# Designing a minibinder for axonemal dynein heavy chain 6

The target is axonemal dynein heavy chain 6 from Mizuhopecten yessoensis.

Target sequence: MDKVKKSDLVELKALNAPPQDVKEILAATMTLLGKENARDYRTAKRELGSSTFLKTLSTFDVDSVSVEAAKKANEYIQGITVESVRKVSGASVSMFCWVQDVISQTEQIVIDFRAT

Starting binder: MLERLRREVYEEKREVVRILQRIRERYEGNPEVPEIIDRAIDEVIDEYRPLRRIIRELERALRQ

A model of the two together, with the target as the first chain:
Amino acid sequence: MDKVKKSDLVELKALNAPPQDVKEILAATMTLLGKENARDYRTAKRELGSSTFLKTLSTFDVDSVSVEAAKKANEYIQGITVESVRKVSGASVSMFCWVQDVISQTEQIVIDFRAT
Amino acid sequence: MLERLRREVYEEKREVVRILQRIRERYEGNPEVPEIIDRAIDEVIDEYRPLRRIIRELERALRQ
Repeated sequence: MDKVKKSDLVELKALNAPPQDVKEILAATMTLLGKENARDYRTAKRELGSSTFLKTLSTFDVDSVSVEAAKKANEYIQGITVESVRKVSGASVSMFCWVQDVISQTEQIVIDFRAT
Repeated sequence: MLERLRREVYEEKREVVRILQRIRERYEGNPEVPEIIDRAIDEVIDEYRPLRRIIRELERALRQ
């Protein structure tokens, strides 16, 4: 899992008008974390400012994510690629990879349960 | 002992999903049943994962 770094959070928090893809990545992140008002950028900005946010991501337990939350987060990032994110915000790449990793692990459990 | 518990929880939840899938298939012509069953399956999966997390926490605690 690519690690989100403190420098990434500093750059993300400094954005006053983040590009749409960055907003969607942050909305997906907040959704996976179970935050209310996940689509409101102020929710993400508050969490990015938390002194424990990096620890929350690095110690995050994928088993805390509901199937519905994973589906919603996946919808937010639909159509976004690492290449497109890098073009608009290099700092968002690690966050995007984190989101994709969490969703992928959740989807694998669903696949396993539904396959038989 | 905790490995046995983990395996039993997984197998129990997987069996419930199989039953739900057979019901879904039997009533696929009803416009509402497939959606209700899909939500029920999602809930079963959502019951399994927190239990697996708690078992891992117990394993860590007992190791110390």

All structures and binding outcomes here are computed predictions, and none has been measured in an experiment.

## The acidic patch at target D63

What does R49K+R52N do to the starting binder? R49 lies against target D63 and I109 and hydrogen-bonds to the V65 backbone, while binder R52 forms a salt bridge with D63.

Predicted affinity rises sharply. K49 keeps the arginine's contacts, and N52 hydrogen-bonds to D63. Shorter side chains may fit better here, though neither mutation can be credited alone. This becomes the parent sequence, on which the next step builds.

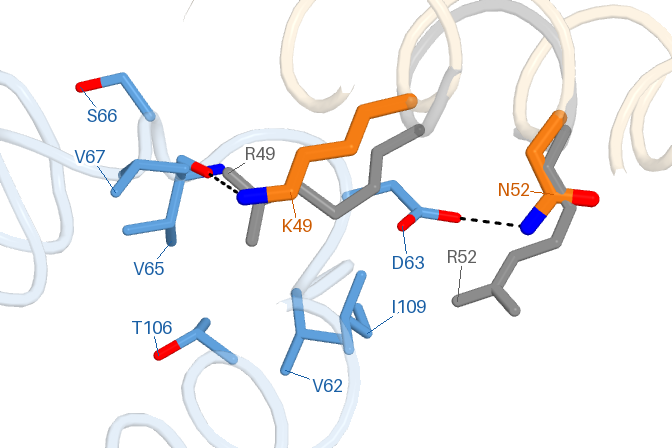
R49K+R52N near target D63, V65 and I109, with old side chains gray, new ones orange and target residues blue. Dashes in these pictures mark polar contacts in a single prediction; some don't hold up in repeat predictions, and the text doesn't count them.

## Around target V67 and F113

How does D42V+Y48E fare? Binder D42 touches target V67 and pairs with the charge of K71, while binder Y48 rests on target F113.

The variant is predicted to bind far worse and cannot be placed reliably. Losing the salt bridge or putting a charge beside the F113 ring could each be costly.

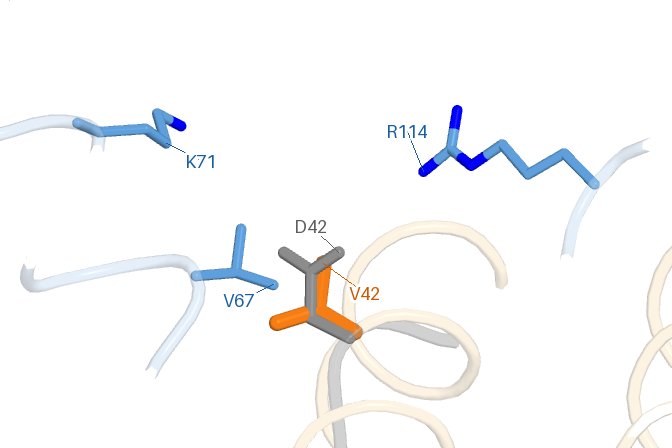
D42V near target V67, K71 and R114.

What about Y48F, which removes only the hydroxyl from the ring touching target F113?

Predicted affinity falls steeply, leaving no dependable binding geometry. Ring packing alone does not explain this, since phenylalanine could offer it too.

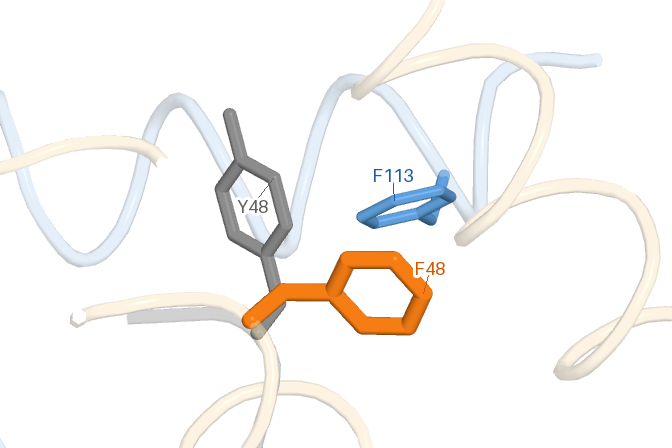
Y48F beside target F113.

What happens with D42G, which removes the side chain that meets target V67 and K71?

It is expected to hurt badly, and the binder's position becomes uncertain. Glycine cannot form the salt bridge, and its flexibility may also loosen the second helix.

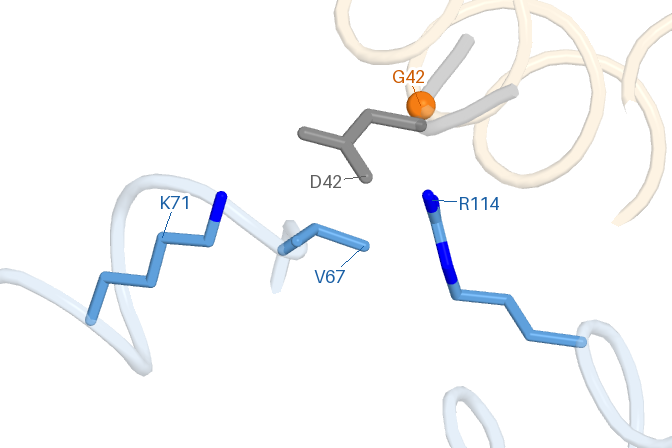
D42G laid onto the parent's pose, near target V67, K71 and R114.

How does the first helix respond to R14F+V17F? Both original residues touch target F113, and R14 also hydrogen-bonds to the target's A115 backbone.

Predicted binding is much weaker, with no convincing complex. The added rings may crowd F113, and phenylalanine cannot replace arginine's hydrogen bond.

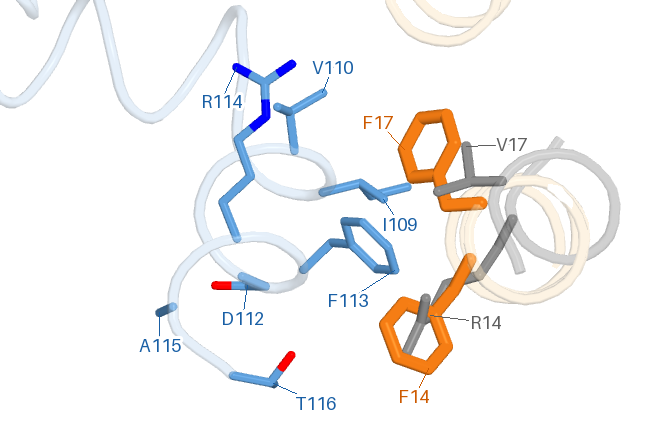
R14F+V17F around target D112, F113, R114 and A115.

## From target D63 to R114

What does K49N change? The lysine lies along target D63 and I109 and donates a hydrogen bond to the V65 backbone.

Predicted affinity drops sharply, and no reliable arrangement emerges. Asparagine may be too short to reach that backbone, and it lacks a positive charge to complement D63.

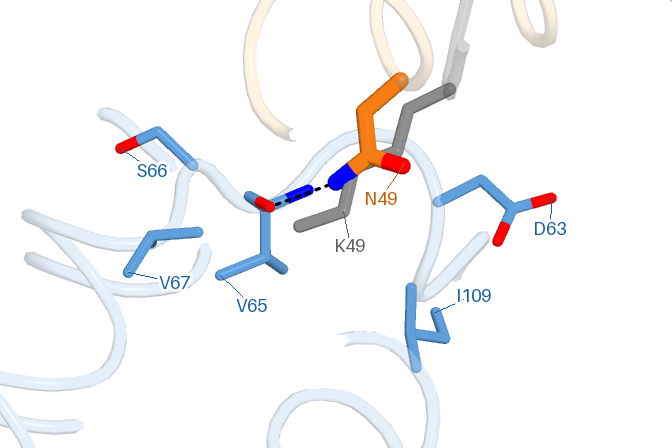
K49N near target D63, V65 and I109.

And Y48Q, which replaces the ring against target F113 with a flexible amide?

This is predicted to bind far worse, again without a trustworthy placement. Glutamine probably cannot supply tyrosine's broad packing surface, although Y48F suggests that a ring alone is not enough.

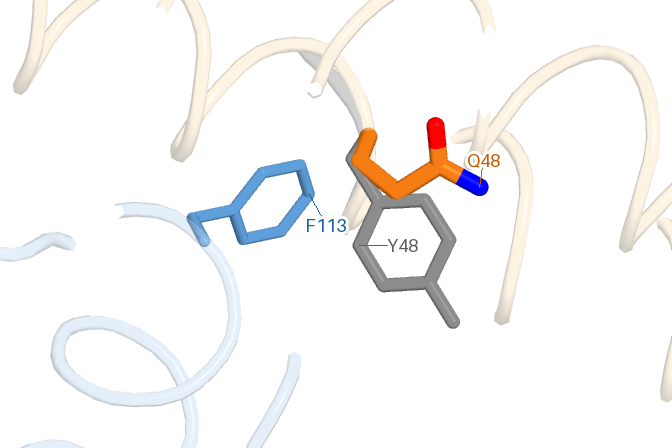
Y48Q beside target F113.

What comes of Q21M? The glutamine leans on target R114 and hydrogen-bonds to its backbone.

Predicted affinity rises, and Q21M joins the parent sequence. M21 gives up the hydrogen bond but still touches R114, perhaps suiting the hydrocarbon stretch of that side chain. Elsewhere, binder K49 leaves target I109 and gains a salt bridge with D63 and a hydrogen bond to the V62 backbone, so the benefit may be partly indirect.

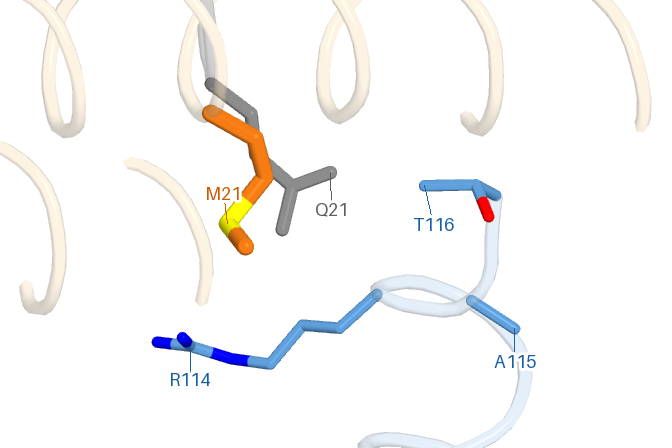
Q21M near target R114, A115 and T116.

How does N52D+R53K compare? Binder N52 hydrogen-bonds to target D63, and R53 rests against target D61.

The pair is expected to hurt greatly, and the modelled complex is unreliable. Repulsion between the new aspartate and D63 is plausible, but this step cannot separate the mutations.

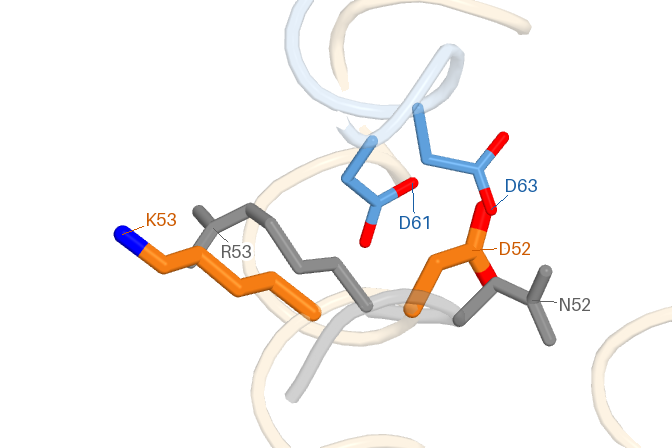
N52D+R53K laid onto the parent's pose, near target D61 and D63.

## Beside target R114

What follows from R14M+I41M? Binder R14 touches target F113 and hydrogen-bonds to the D112 and A115 backbone, while I41 sits against target R114.

Predicted affinity falls a long way, with no clear docking position. Methionine cannot donate those hydrogen bonds, though either mutation could be responsible.

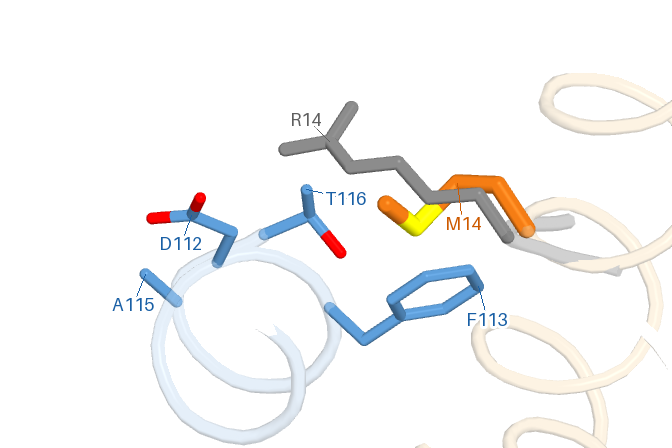
R14M near target D112, F113 and A115.

What about M21L+I41K, at positions that both touch target R114?

The design is predicted to bind much worse, and its contacts are too uncertain to read. Lysine may repel R114, and branched leucine may fit differently from methionine.

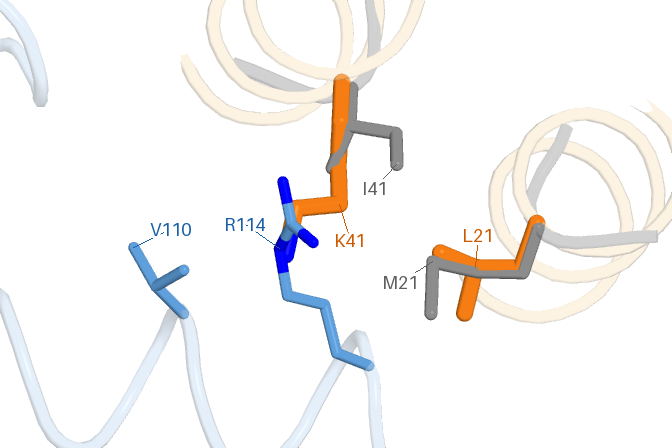
M21L+I41K laid onto the parent's pose, near target V110 and R114.

What does I41M do alone, replacing the isoleucine against target R114?

It too is expected to hurt severely. M41 only grazes R114, suggesting that isoleucine's compact shape matters. Binder V17 and D42 gain contacts with R114, R24 moves away from its like charge, and R53 hydrogen-bonds to the target's D63 backbone, but these shifts do not compensate.

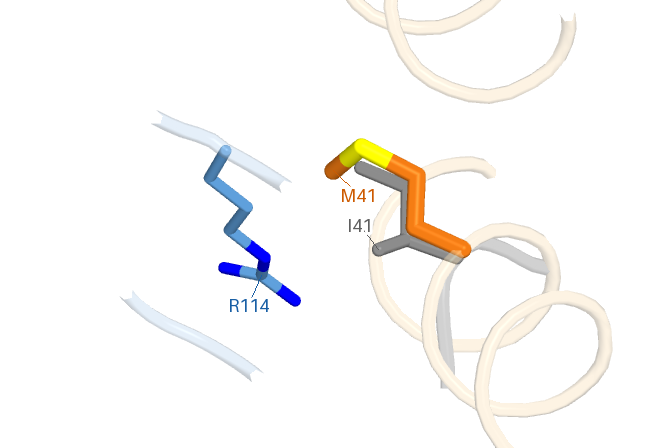
I41M beside target R114.

## Along the target's D61 to E68 stretch

What if D46N removes a charge? The binder's aspartate touches target S66 and V67 and hydrogen-bonds to the V67 backbone.

Predicted affinity is essentially unchanged, so the parent sequence stays. N46 keeps the S66 contact and backbone bond, trading V67 packing for a hydrogen bond to target E68. The charge appears dispensable.

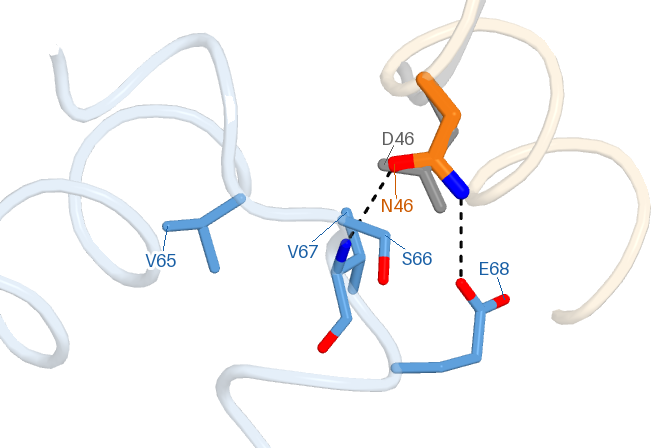
D46N near target S66, V67 and E68.

And D46T, at that same contact with target S66 and V67?

Predicted affinity falls. T46 retains the S66 contact and backbone bond, but loses V67 packing without gaining asparagine's bond to E68, which may explain the difference.

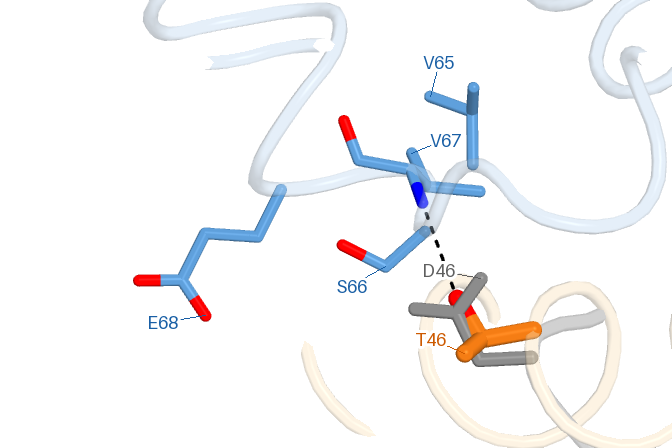
D46T near target S66, V67 and E68.

Where does R53Q+R56M lead? Binder R53 touches target D61, and R56 forms salt bridges with target D61 and D63.

The result is predicted to bind far worse. Q53 hydrogen-bonds to D61 and binder V17 reaches target R114, but M56 makes no lasting contact. Binder K49 also loses its D63 salt bridge and V62 backbone bond. Removing so much positive charge probably suits this acidic patch poorly.

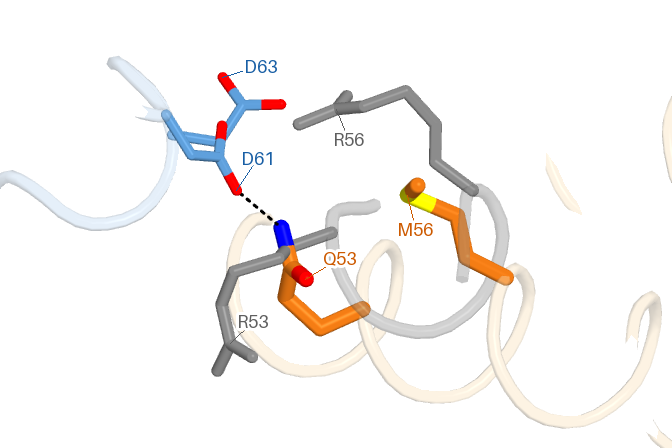
R53Q+R56M near target D61 and D63.

## Both helices around target F113

How does R14K play out? The arginine touches target F113 and hydrogen-bonds to the backbone at D112 and A115.

This mutation is expected to help, and it enters the parent sequence. Lysine keeps the positive charge and the same interactions, so the contacts do not explain the gain.

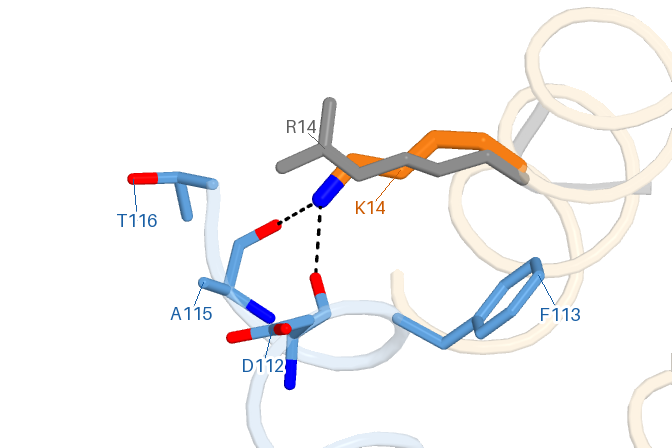
R14K near target D112, F113 and A115.

What is the effect of Y10F+K49Q? Binder Y10 rests on target F113, while K49 forms a salt bridge with target D63 and hydrogen-bonds to the V62 backbone.

Predicted affinity falls heavily. F10 touches target D112 as well as F113. Q49 hydrogen-bonds to the target backbone at V62 and V65 and still touches D63, but without a salt bridge. That loss is a plausible cause, consistent with K49N, though Y10F may contribute, and binder D46 also loses its V67 packing.

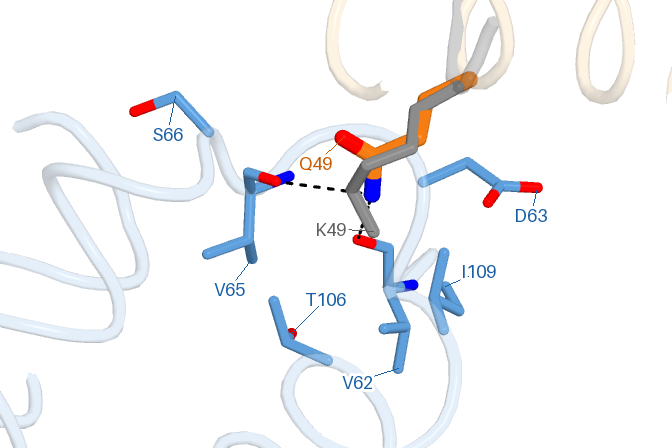
K49Q near target V62, D63 and V65.

What does P31R+I45V+R53M bring? Binder P31 sits in a loop with no stable target contact, I45 nestles against target V67, V110 and F113, and R53 touches target D61.

The combination is predicted to bind better and is kept. R31 likewise makes no stable contact, V45 retains the same hydrophobic partners, and M53 lies against target D63 and S64. The packing may fit better, but no single mutation can take the credit.

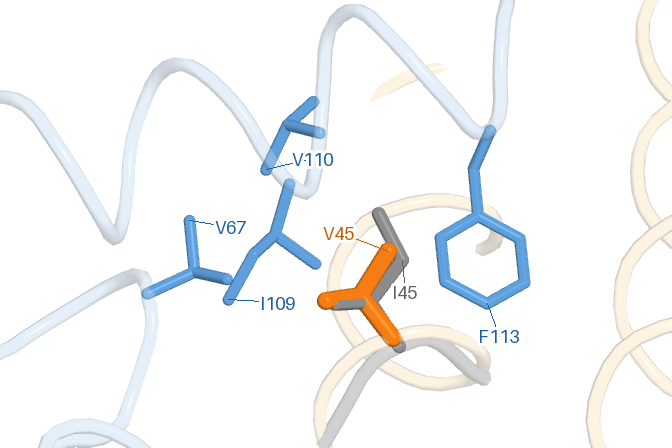
I45V among target V67, V110 and F113.

## The whole interface

The best design carries R14K+Q21M+P31R+I45V+R49K+R52N+R53M. It is predicted to bind far better than the starting binder, with a confidently modelled interface.

Final sequence: MLERLRREVYEEKKEVVRILMRIRERYEGNREVPEIIDRAIDEVVDEYKPLNMIIRELERALRQ

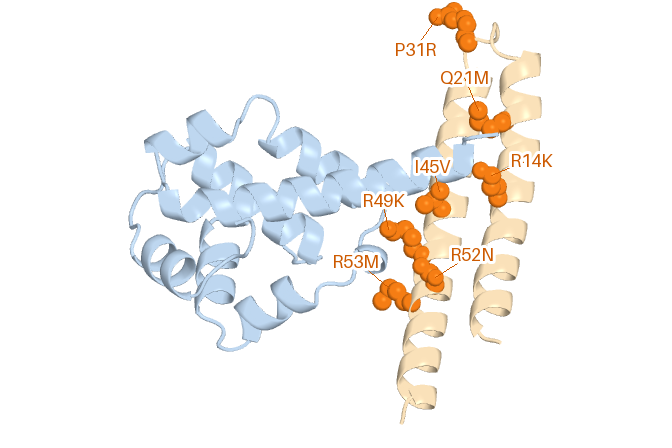
The final complex, with the target pale blue, the binder pale orange and side chains that differ from the start as orange spheres.

The predictions favor a binder that surrounds target F113 with Y10, K13, K14, V17, V45 and Y48, with a branched hydrophobic residue at 45 also covering target V67 and V110. They prefer tyrosine at 48, even over phenylalanine, and lysine at 14 to bond with the target backbone. Near target R114, which pairs with binder D38, they favor isoleucine at 41 and methionine at 21, although M21 is not a steady contact in the final complex.

Around this center, the models favor complementary charges: binder D42 against target K71, and binder K49 and R56 at the target's D61 and D63 patch, with neutral N52 alongside. Binder position 46 takes aspartate or asparagine to meet the V67 backbone.

The predictions argue against neutral amides at 49, glycine at 42, methionine at 41 and threonine at 46. On the weaker evidence of combined mutations, they also discourage bulky rings at 14 and 17, an acid at 52, a positive charge at 41 and losing the charge at 56.